Designing a nanobody against TusB

A phenylalanine on a strand of TusB, a subunit of a bacterial sulfurtransferase complex, offers a binder an aromatic surface at a site bordered by charged helices and loops. The structures and outcomes that follow were all computed, not measured.

Target sequence: MKVLHIIKKTNDTYAWEAALRQREKKDGQVLVLLLHDAVLASGPVDADGVFACRDDVAARGVKTKAQLVGYEEIVKMLLEADSVVCW

Starting nanobody: QVQLVESGGGSVQAGGSLRLSCAASGTTDSIAQMGWFRQAPGKEREGVAALLVLFGSTYYADSVKGRFTVSLDNAKNTVYLQMNSLKPEDTALYYCAATTNYRRDQLNDANYDYWGQGTQVTVSA

Modelled complex:
């Protein structure tokens, strides 16, 4: 089962906790995609399976340790997911 | 469960080419990353090349960049390692590996759960 968590807010600790807890269970592929202001996140952006939108990072002029993905990669993430959880 | 079977190893002269294949079977739709690793006699196993299945992104050890190419045939669930301009120092037992989750350190063998038995590559001067 492939799950995509989309986080859009900078300090959404509930979303982070839910997504990382699901990753720890290891019962499928769990990815986290940071969009909008979430790319400014103070959470574990350098954890496995965490990606940030390249355009949103560039638009905000920030530096991040998160692995960057563009439009093509994001579309692939959406198409391959069995479940998409938007926070 | 994922099973991996390597093939294509052999002996070649320096400057030659080989193509390794790794056929995956079992729950192959769960595979997130595939990689090639090698171990020379008396040395530690090292990462050679890796591929992220979803994105098609590839990663290479510096020692093989420009000479080796990893690729995936999704229809056949087979990953390939094209090795060109081979050198005697490329002599090693080559392993195919897979994992069901995305890892940031793609050439770290600790991040891979499934392994093949290995195929020998020997490059003579």
């Amino acid at each position: 089962m492939k799950v995509l968590h989309i986080i859009k807010k900078t300090n959404d600790t509930y979303a982070w906790e839910a997504a990382l807890r699901q990753r720890e269970k290891k019962d499928g592929q769990v990815l986290v995609l940071l969009l909008h202001d979430a790319v400014l996140a103070s959470g574990p952006v350098d954890a496995d399976g965490v990606f940030a939108c390249r355009d949103d990072v560039a638009a905000r002029g920030v530096k991040t340790k998160a692995q960057l993905v563009g439009y093509e990669e994001i579309v692939k993430m959406l198409l391959e997911a069995d479940s998409v959880v938007c926070w | 469960q994922v099973q991996l079977v390597e093939s294509g190893g052999g002996s070649v002269q320096a400057g030659g080419s080989l193509r390794l294949s790794c056929a995956a079977s079992g729950t192959t739709d769960s595979i997130a990353q595939m990689g090639w690793f090698r171990q020379a006699p008396g040395k530690e196993r090292e990462g050679v090349a890796a591929l992220l299945v979803l994105f098609g992104s590839t990663y290479y050890a510096d020692s093989v960049k420009g000479r080796f190419t990893v690729s995936l045939d999704n229809a056949k669930n087979t990953v390939y390692l094209q090795m060109n301009s081979l050198k005697p120092e490329d002599t090693a037992l080559y392993y195919c590996a897979a994992t069901t989750n995305y890892r940031r350190d793609q050439l770290n063998d600790a991040n891979y759960d499934y392994w093949g038995q290995g195929t020998q590559v020997t490059v003579s001067a």

Numbering is sequential along each chain rather than by an antibody scheme, and every mutation is in the binder. At the start, the binder's CDR2 laid Leu54 and Phe55 against the target helix carrying Met77, with Phe55 also reaching that phenylalanine, Phe51. CDR3 met the target's Arg23, Leu31 and the loop around Asp48.

The first variant, Leu52 to Phe in CDR2 with Arg103 to Phe in CDR3, was predicted to favor binding. Leu52 had made no steady contact, whereas Phe52 grazed the target's Gln29, Leu31 and Phe51. Position 103 traded a salt bridge with target Asp48 for packing against it. The binder's Asn101 and Tyr102 gained hydrogen bonds, while Phe55 lost one and Tyr102 left target Leu31. The salt bridge thus seemed dispensable, and both mutations were kept.

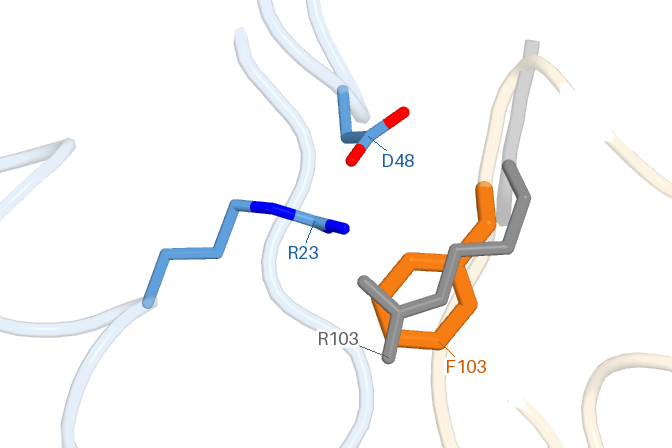
Arg103 to Phe near target Arg23 and Asp48, with the old side chain gray, the new one orange and target residues blue. Dashes in these pictures mark polar contacts in a single prediction; only those that persist from model to model count as bonds in the text.

Phe52 to Gly, Leu54 to Asp and Phe103 to Val together sharply reduced predicted affinity. No reliable pose emerged. Leu54 had rested on the target's Lys76, Met77 and Glu80, where a carboxylate would probably suit neither the methionine nor the glutamate.

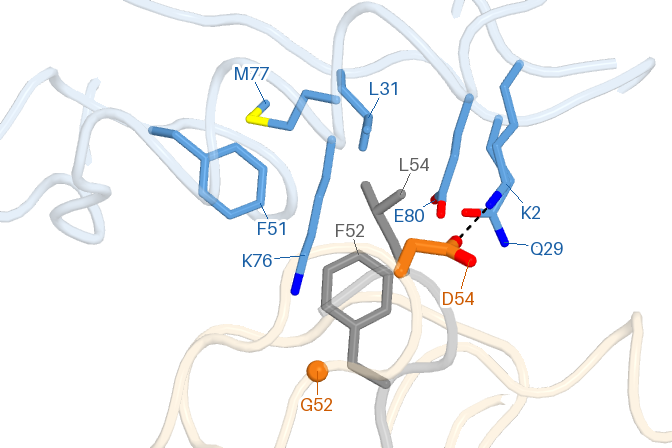
Leu54 to Asp and Phe52 to Gly, with target Leu31, Phe51, Lys76, Met77 and Glu80.

When Ile31 to Gln and Met34 to Leu in CDR1 were introduced with Asn101 to Gln in CDR3, the computed verdict was improvement. Neither CDR1 position held a steady contact before or after. Asn101 had hydrogen-bonded to target Arg23 and the backbone of Gly28 and Val30. Gln101 kept these bonds, added one to the Arg23 backbone, and packed on Arg23 instead of Gln29. Its extra methylene plausibly gave better reach, though it was not tested alone. All three mutations were carried forward.

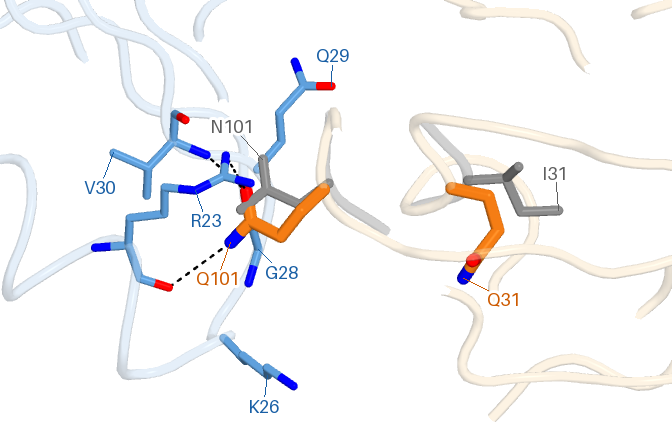
Asn101 to Gln and Ile31 to Gln, with target Arg23, Gly28, Gln29 and Val30.

The expected effect of Ser30 to Asp, Ser57 to Thr and Gln106 to Tyr, one in each CDR, was that binding became neither stronger nor weaker. None of these positions steadily touched the target. The binder's Asp29 gained a backbone hydrogen bond to target Lys2 and Phe52 settled against target Phe51, but the best design so far stood.

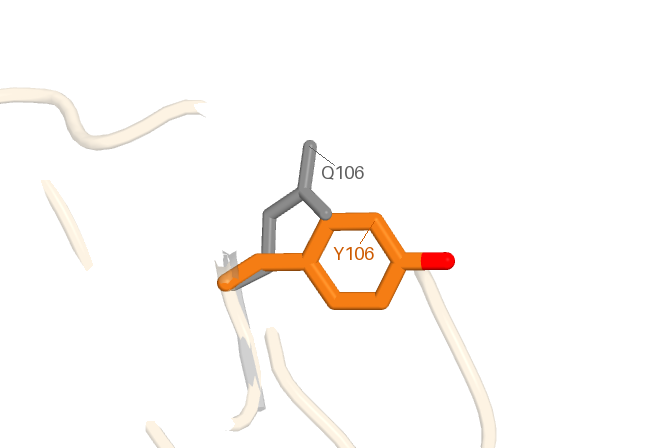
Gln106 to Tyr, with no target residue close enough to draw.

Phe55 to Asn, Tyr102 to Leu and Arg104 to His amounted to a large predicted loss for binding. The complex could not be modelled with confidence. Both aromatic rings had packed on target Phe51, and Arg104 had hydrogen-bonded to the backbone of target Asp46 and Lys65. Shorter side chains may have failed to reach any of these partners.

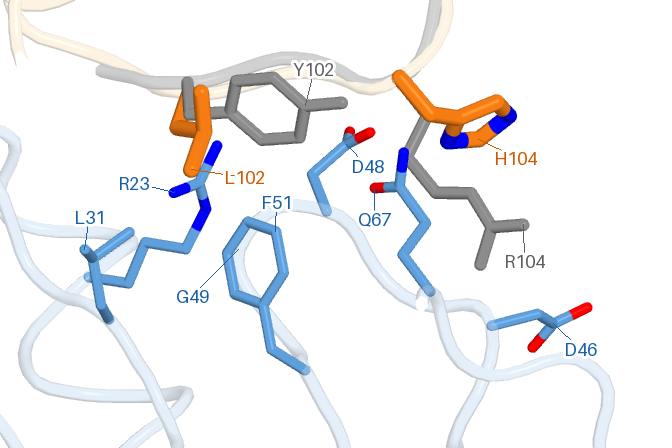
Arg104 to His and Tyr102 to Leu, laid onto the earlier design's pose, with target Asp46, Asp48, Phe51 and Gln67.

Once Ser30 to Asp, Tyr59 to Ser in CDR2 and Gln106 to Tyr were made, the binder was expected to grip more tightly than the best design so far. None made steady contact before or after, so the contacts did not explain the gain. Two had already appeared in a neutral variant, which hinted at a role for Ser59 without isolating it. All three were kept.

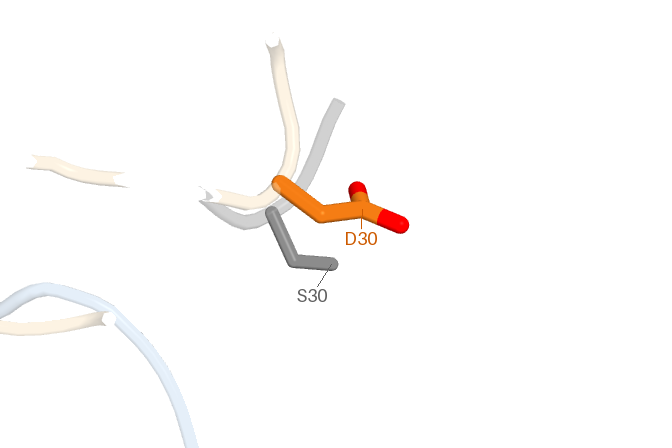
Ser30 to Asp, with no target residue within drawing range.

Phe52 to Arg, Leu54 to Phe and Asp113 to Asn strongly disfavored binding in the prediction. The binder found no convincing placement. Asp113, in CDR3, had formed a salt bridge with target Lys26, which a neutral amide cannot do. The variant also brought charge toward the target's nonpolar Leu31 and Phe51, and a ring where leucine had fitted the helix.

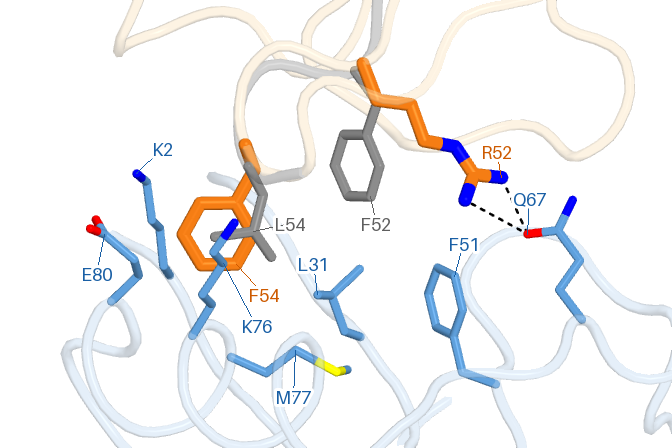
Leu54 to Phe and Phe52 to Arg, with target Leu31, Phe51, Lys76, Met77 and Glu80.

Phe52 to His with Arg104 to Asn markedly lowered the modelled affinity. His52 brushed only target Phe51. Asn104 still hydrogen-bonded to target Asp46 and Asp48 and added a bond to Gln67, but lost the Lys65 backbone bond and the packing on Asp46 and Gln67. The binder's Gln101 and Tyr102 also shed contacts. Arginine's length, spanning two target loops, may have helped seat CDR3.

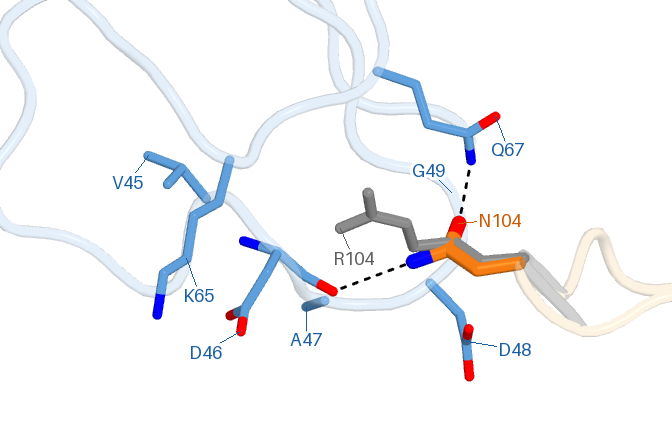
Arg104 to Asn, with target Asp46, Asp48, Lys65 and Gln67.

With Ser57 to Thr in CDR2 and Ala110 to Gly in CDR3, the predicted verdict was essentially no change. Neither position engaged the target in either form, so adding or removing a methyl group presumably mattered little. Neither mutation was kept.

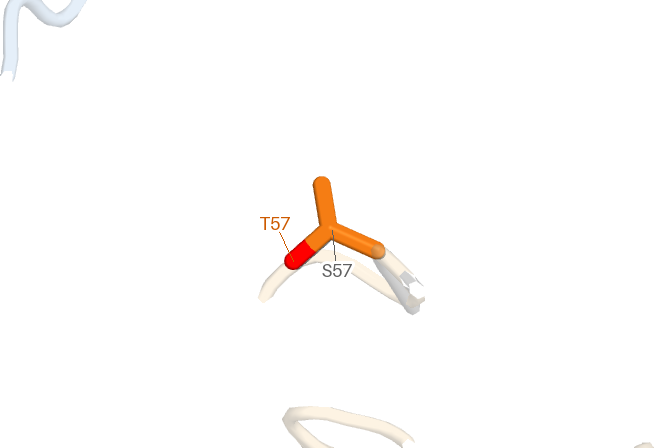
Ser57 to Thr, with no target residue near enough to show.

Asp29 to Glu, Phe52 to Tyr and Arg104 to Gly were predicted to make binding much weaker. No dependable pose remained. Asp29, in CDR1, had only grazed target Lys2, and Phe52 had also made light contact. Glycine removed the whole arginine side chain from target Asp46, Asp48, Lys65 and Gln67, making it the most plausible cause.

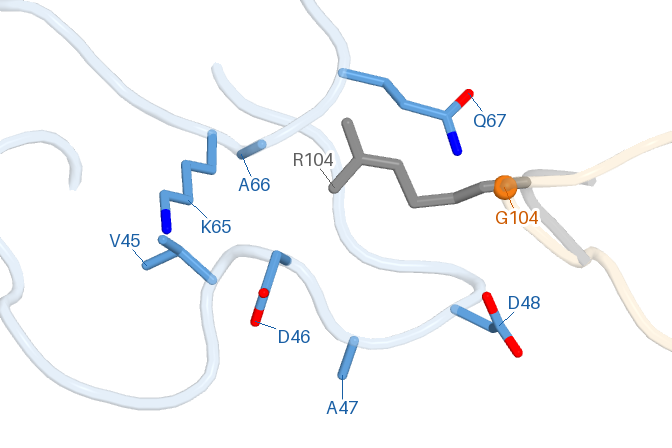
Arg104 to Gly, with target Asp46, Asp48, Lys65 and Gln67.

Leu54 to Phe with Tyr102 to Asn was a heavy computed loss for binding. The pose became uncertain. Tyr102 had both packed on target Phe51 and Gln67 and hydrogen-bonded to Gln67. Asparagine offers polar atoms but little packing surface, while Phe54 may have crowded the target helix.

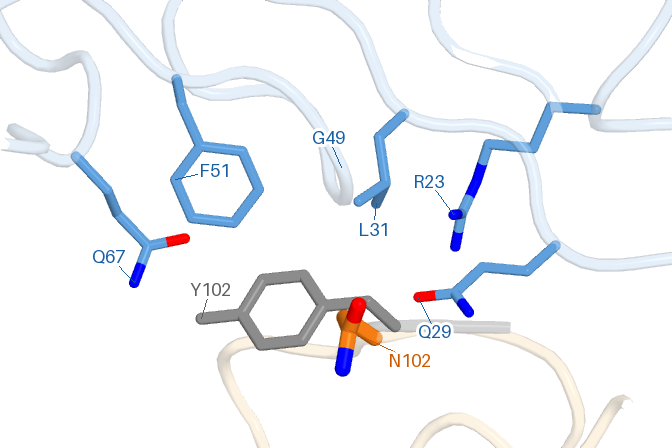
Tyr102 to Asn, laid onto the earlier design's pose, with target Arg23, Phe51 and Gln67.

After Leu54 to Tyr, Thr100 to Leu and Tyr102 to Leu, the binder was expected to hold far more loosely than the best design so far. No credible complex was obtained. Thr100, in CDR3, had only skimmed target Gly28 and Gln29. Leu102 stayed hydrophobic but lacked tyrosine's ring and hydroxyl, and position 54 again received a bulky ring, so either could have been responsible.

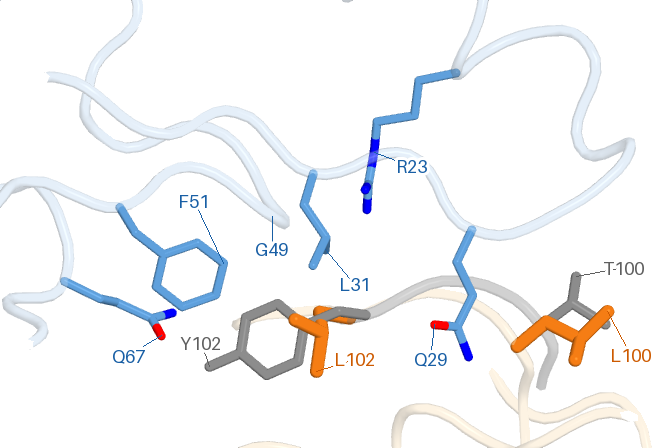
Tyr102 to Leu and Thr100 to Leu, with target Gln29, Leu31, Phe51 and Gln67.

Phe52 to Gln, Phe103 to Asp and Arg104 to Gln were predicted to disfavor binding strongly. The binder could not be placed reliably. Phe103 and Arg104 had both lain against target Asp48. Adding a negative charge and removing a positive one beside this acidic loop probably created repulsion.

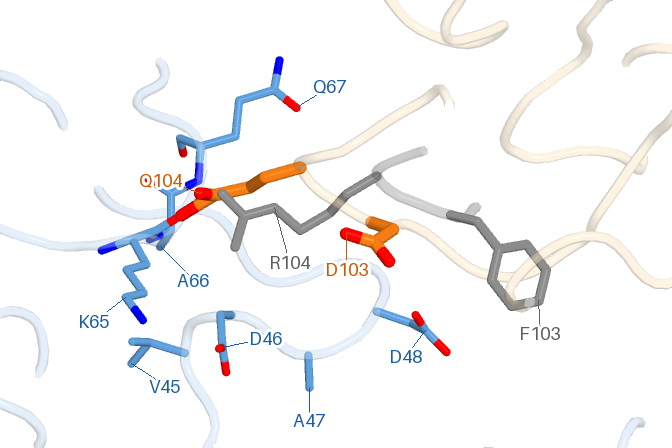
Arg104 to Gln and Phe103 to Asp, with target Asp46, Asp48, Lys65 and Gln67.

The variant with Asp29 to Gln, Leu54 to Ser and Phe103 to Pro greatly reduced predicted affinity. It yielded no trustworthy pose. Serine is probably too small and polar to cover target Met77 as leucine had. Proline, besides removing the ring from target Asp48, may have distorted the CDR3 backbone.

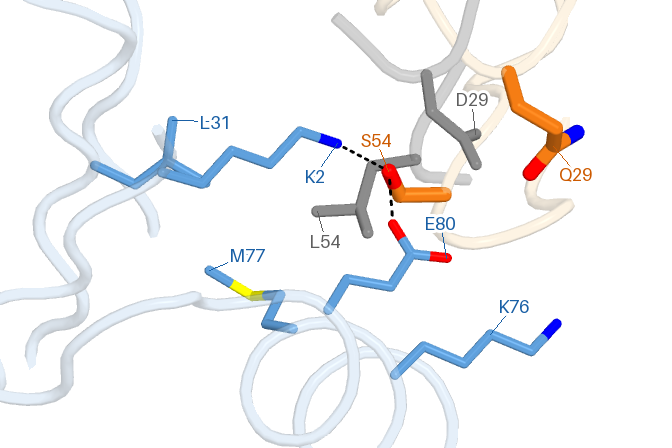
Leu54 to Ser and Asp29 to Gln, with target Lys2, Lys76, Met77 and Glu80.

For Phe52 to Gly, Leu54 to Ser and Arg104 to Trp, the computed verdict was severe impairment. The binding mode was left undefined. CDR2 gave up two hydrophobic side chains, while tryptophan, although large, lacks the charge and flexible reach with which arginine had met the backbone of target Asp46 and Lys65.

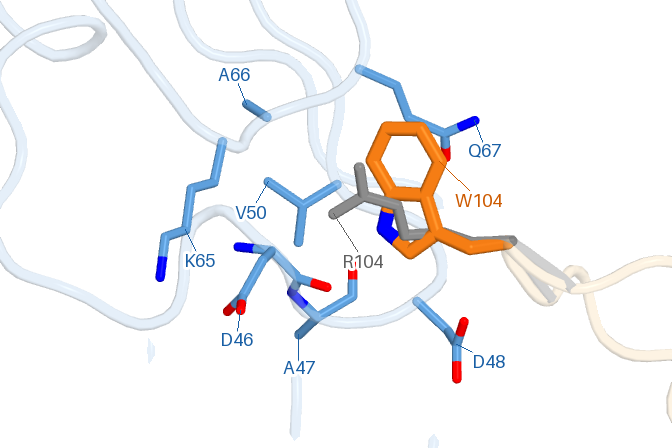
Arg104 to Trp, laid onto the earlier design's pose, with target Asp46, Asp48, Lys65 and Gln67.

Leu54 to Ile, Thr100 to Pro and Tyr102 to Phe were predicted to give much weaker binding. Ile54 and Pro100 touched the same target residues as their predecessors. Phe102 still packed on target Phe51 and Gln67 and added Gly49, but lost the hydrogen bond to Gln67. The binder's Gln101 lost its bond to the target Arg23 backbone, while Phe55 regained one to target Lys76. The missing hydroxyl or a proline-stiffened loop may have outweighed that gain.

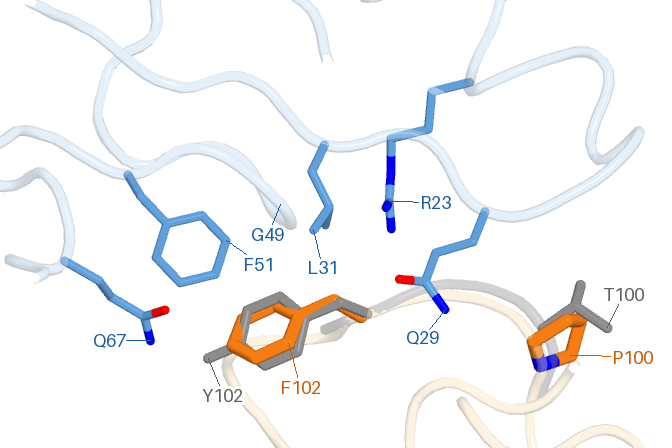
Tyr102 to Phe and Thr100 to Pro, with target Gln29, Gly49, Phe51 and Gln67.

Leu54 to Met with Phe55 to Met was a large predicted loss for binding. Met54 reached the target's Lys2 and Leu31 but left Lys76. Met55 stopped packing on target Val69 and Lys76, though its backbone hydrogen-bonded to the latter. The binder's Tyr102 picked up target Leu31, but Gln101 lost its packing on target Arg23 and its bonds to the Arg23 and Val30 backbone. Hydrophobicity alone seemed insufficient, and a change of shape in CDR2 apparently carried through to CDR3.

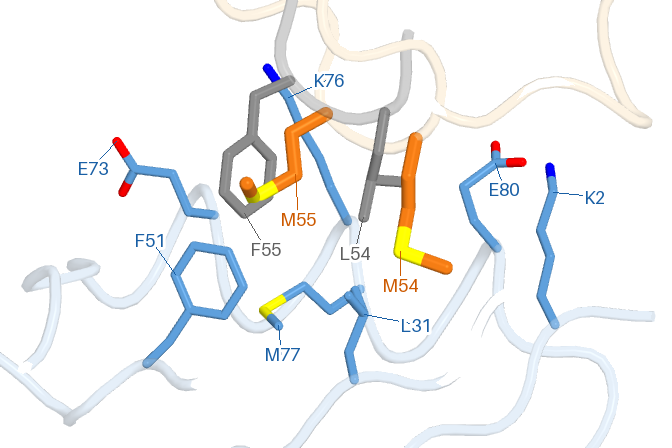
Phe55 to Met and Leu54 to Met, with target Leu31, Phe51, Glu73, Lys76 and Met77.

Once Ala32 to Gln, Phe103 to Tyr and Arg104 to Asp were made, the modelled grip was far looser than that of the best design so far. No pose could be trusted. Ala32, in CDR1, had sat against target Gln29, perhaps leaving little room for glutamine. Asp104 reversed the charge facing target Asp46 and Asp48, which probably repelled it.

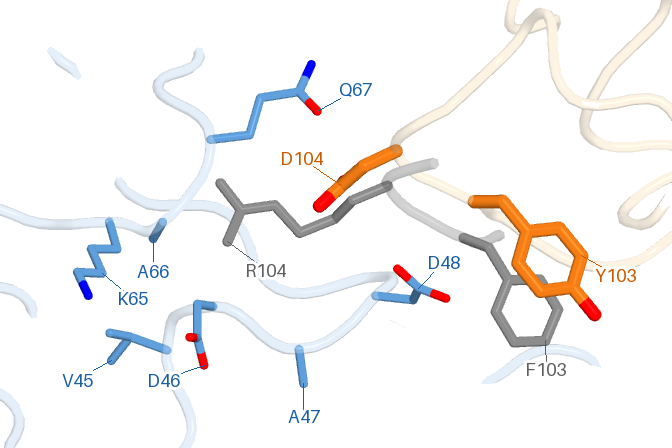
Arg104 to Asp and Phe103 to Tyr, with target Asp46, Asp48, Lys65 and Gln67.

The best design overall carried Asp30, Gln31, Leu34, Phe52, Ser59, Gln101, Phe103 and Tyr106. It had a confidently modelled interface and was predicted to bind far better than the starting nanobody.

Final sequence: QVQLVESGGGSVQAGGSLRLSCAASGTTDDQAQLGWFRQAPGKEREGVAALFVLFGSTSYADSVKGRFTVSLDNAKNTVYLQMNSLKPEDTALYYCAATTQYFRDYLNDANYDYWGQGTQVTVSA

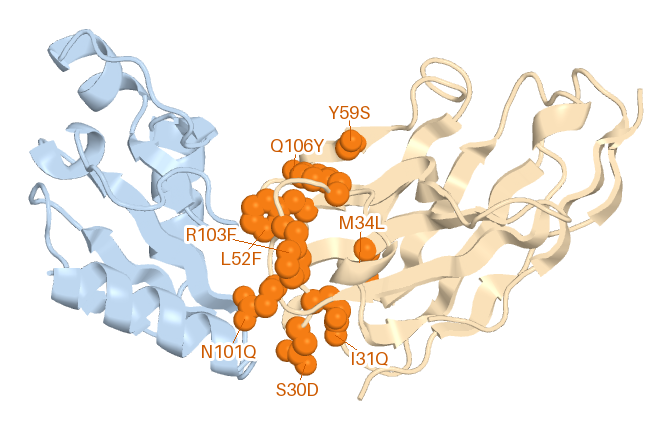
The whole final complex, with the target pale blue, the binder pale orange and side chains that differ from the start as orange spheres.

Because mutations always came in groups, the preferences of this target remain inferences. In CDR2, the predictions favor a leucine at 54 against target Lys76, Met77 and Glu80, and a phenylalanine at 55 spanning target Phe51, Val69 and that helix. Phe52 accompanied the best results despite its light contact.

In CDR3, they favor glutamine at 101 for bonding to target Arg23 and the nearby backbone, and tyrosine at 102 for both packing on target Phe51 and bonding to Gln67. They also favor phenylalanine at 103 against target Asp48, and a long, positive arginine at 104 bridging the backbone of target Asp46 and Lys65. The binder's Ala32 and Asp113 add contacts with target Gln29 and Lys26.

The predictions argue against acidic side chains facing the target's Asp46 and Asp48, against polar or aromatic residues at binder position 54, and against replacing the binder's Phe55, Tyr102 or Arg104. Even variants with conservative swaps at these four positions fared poorly, whereas positions outside the interface tolerated change.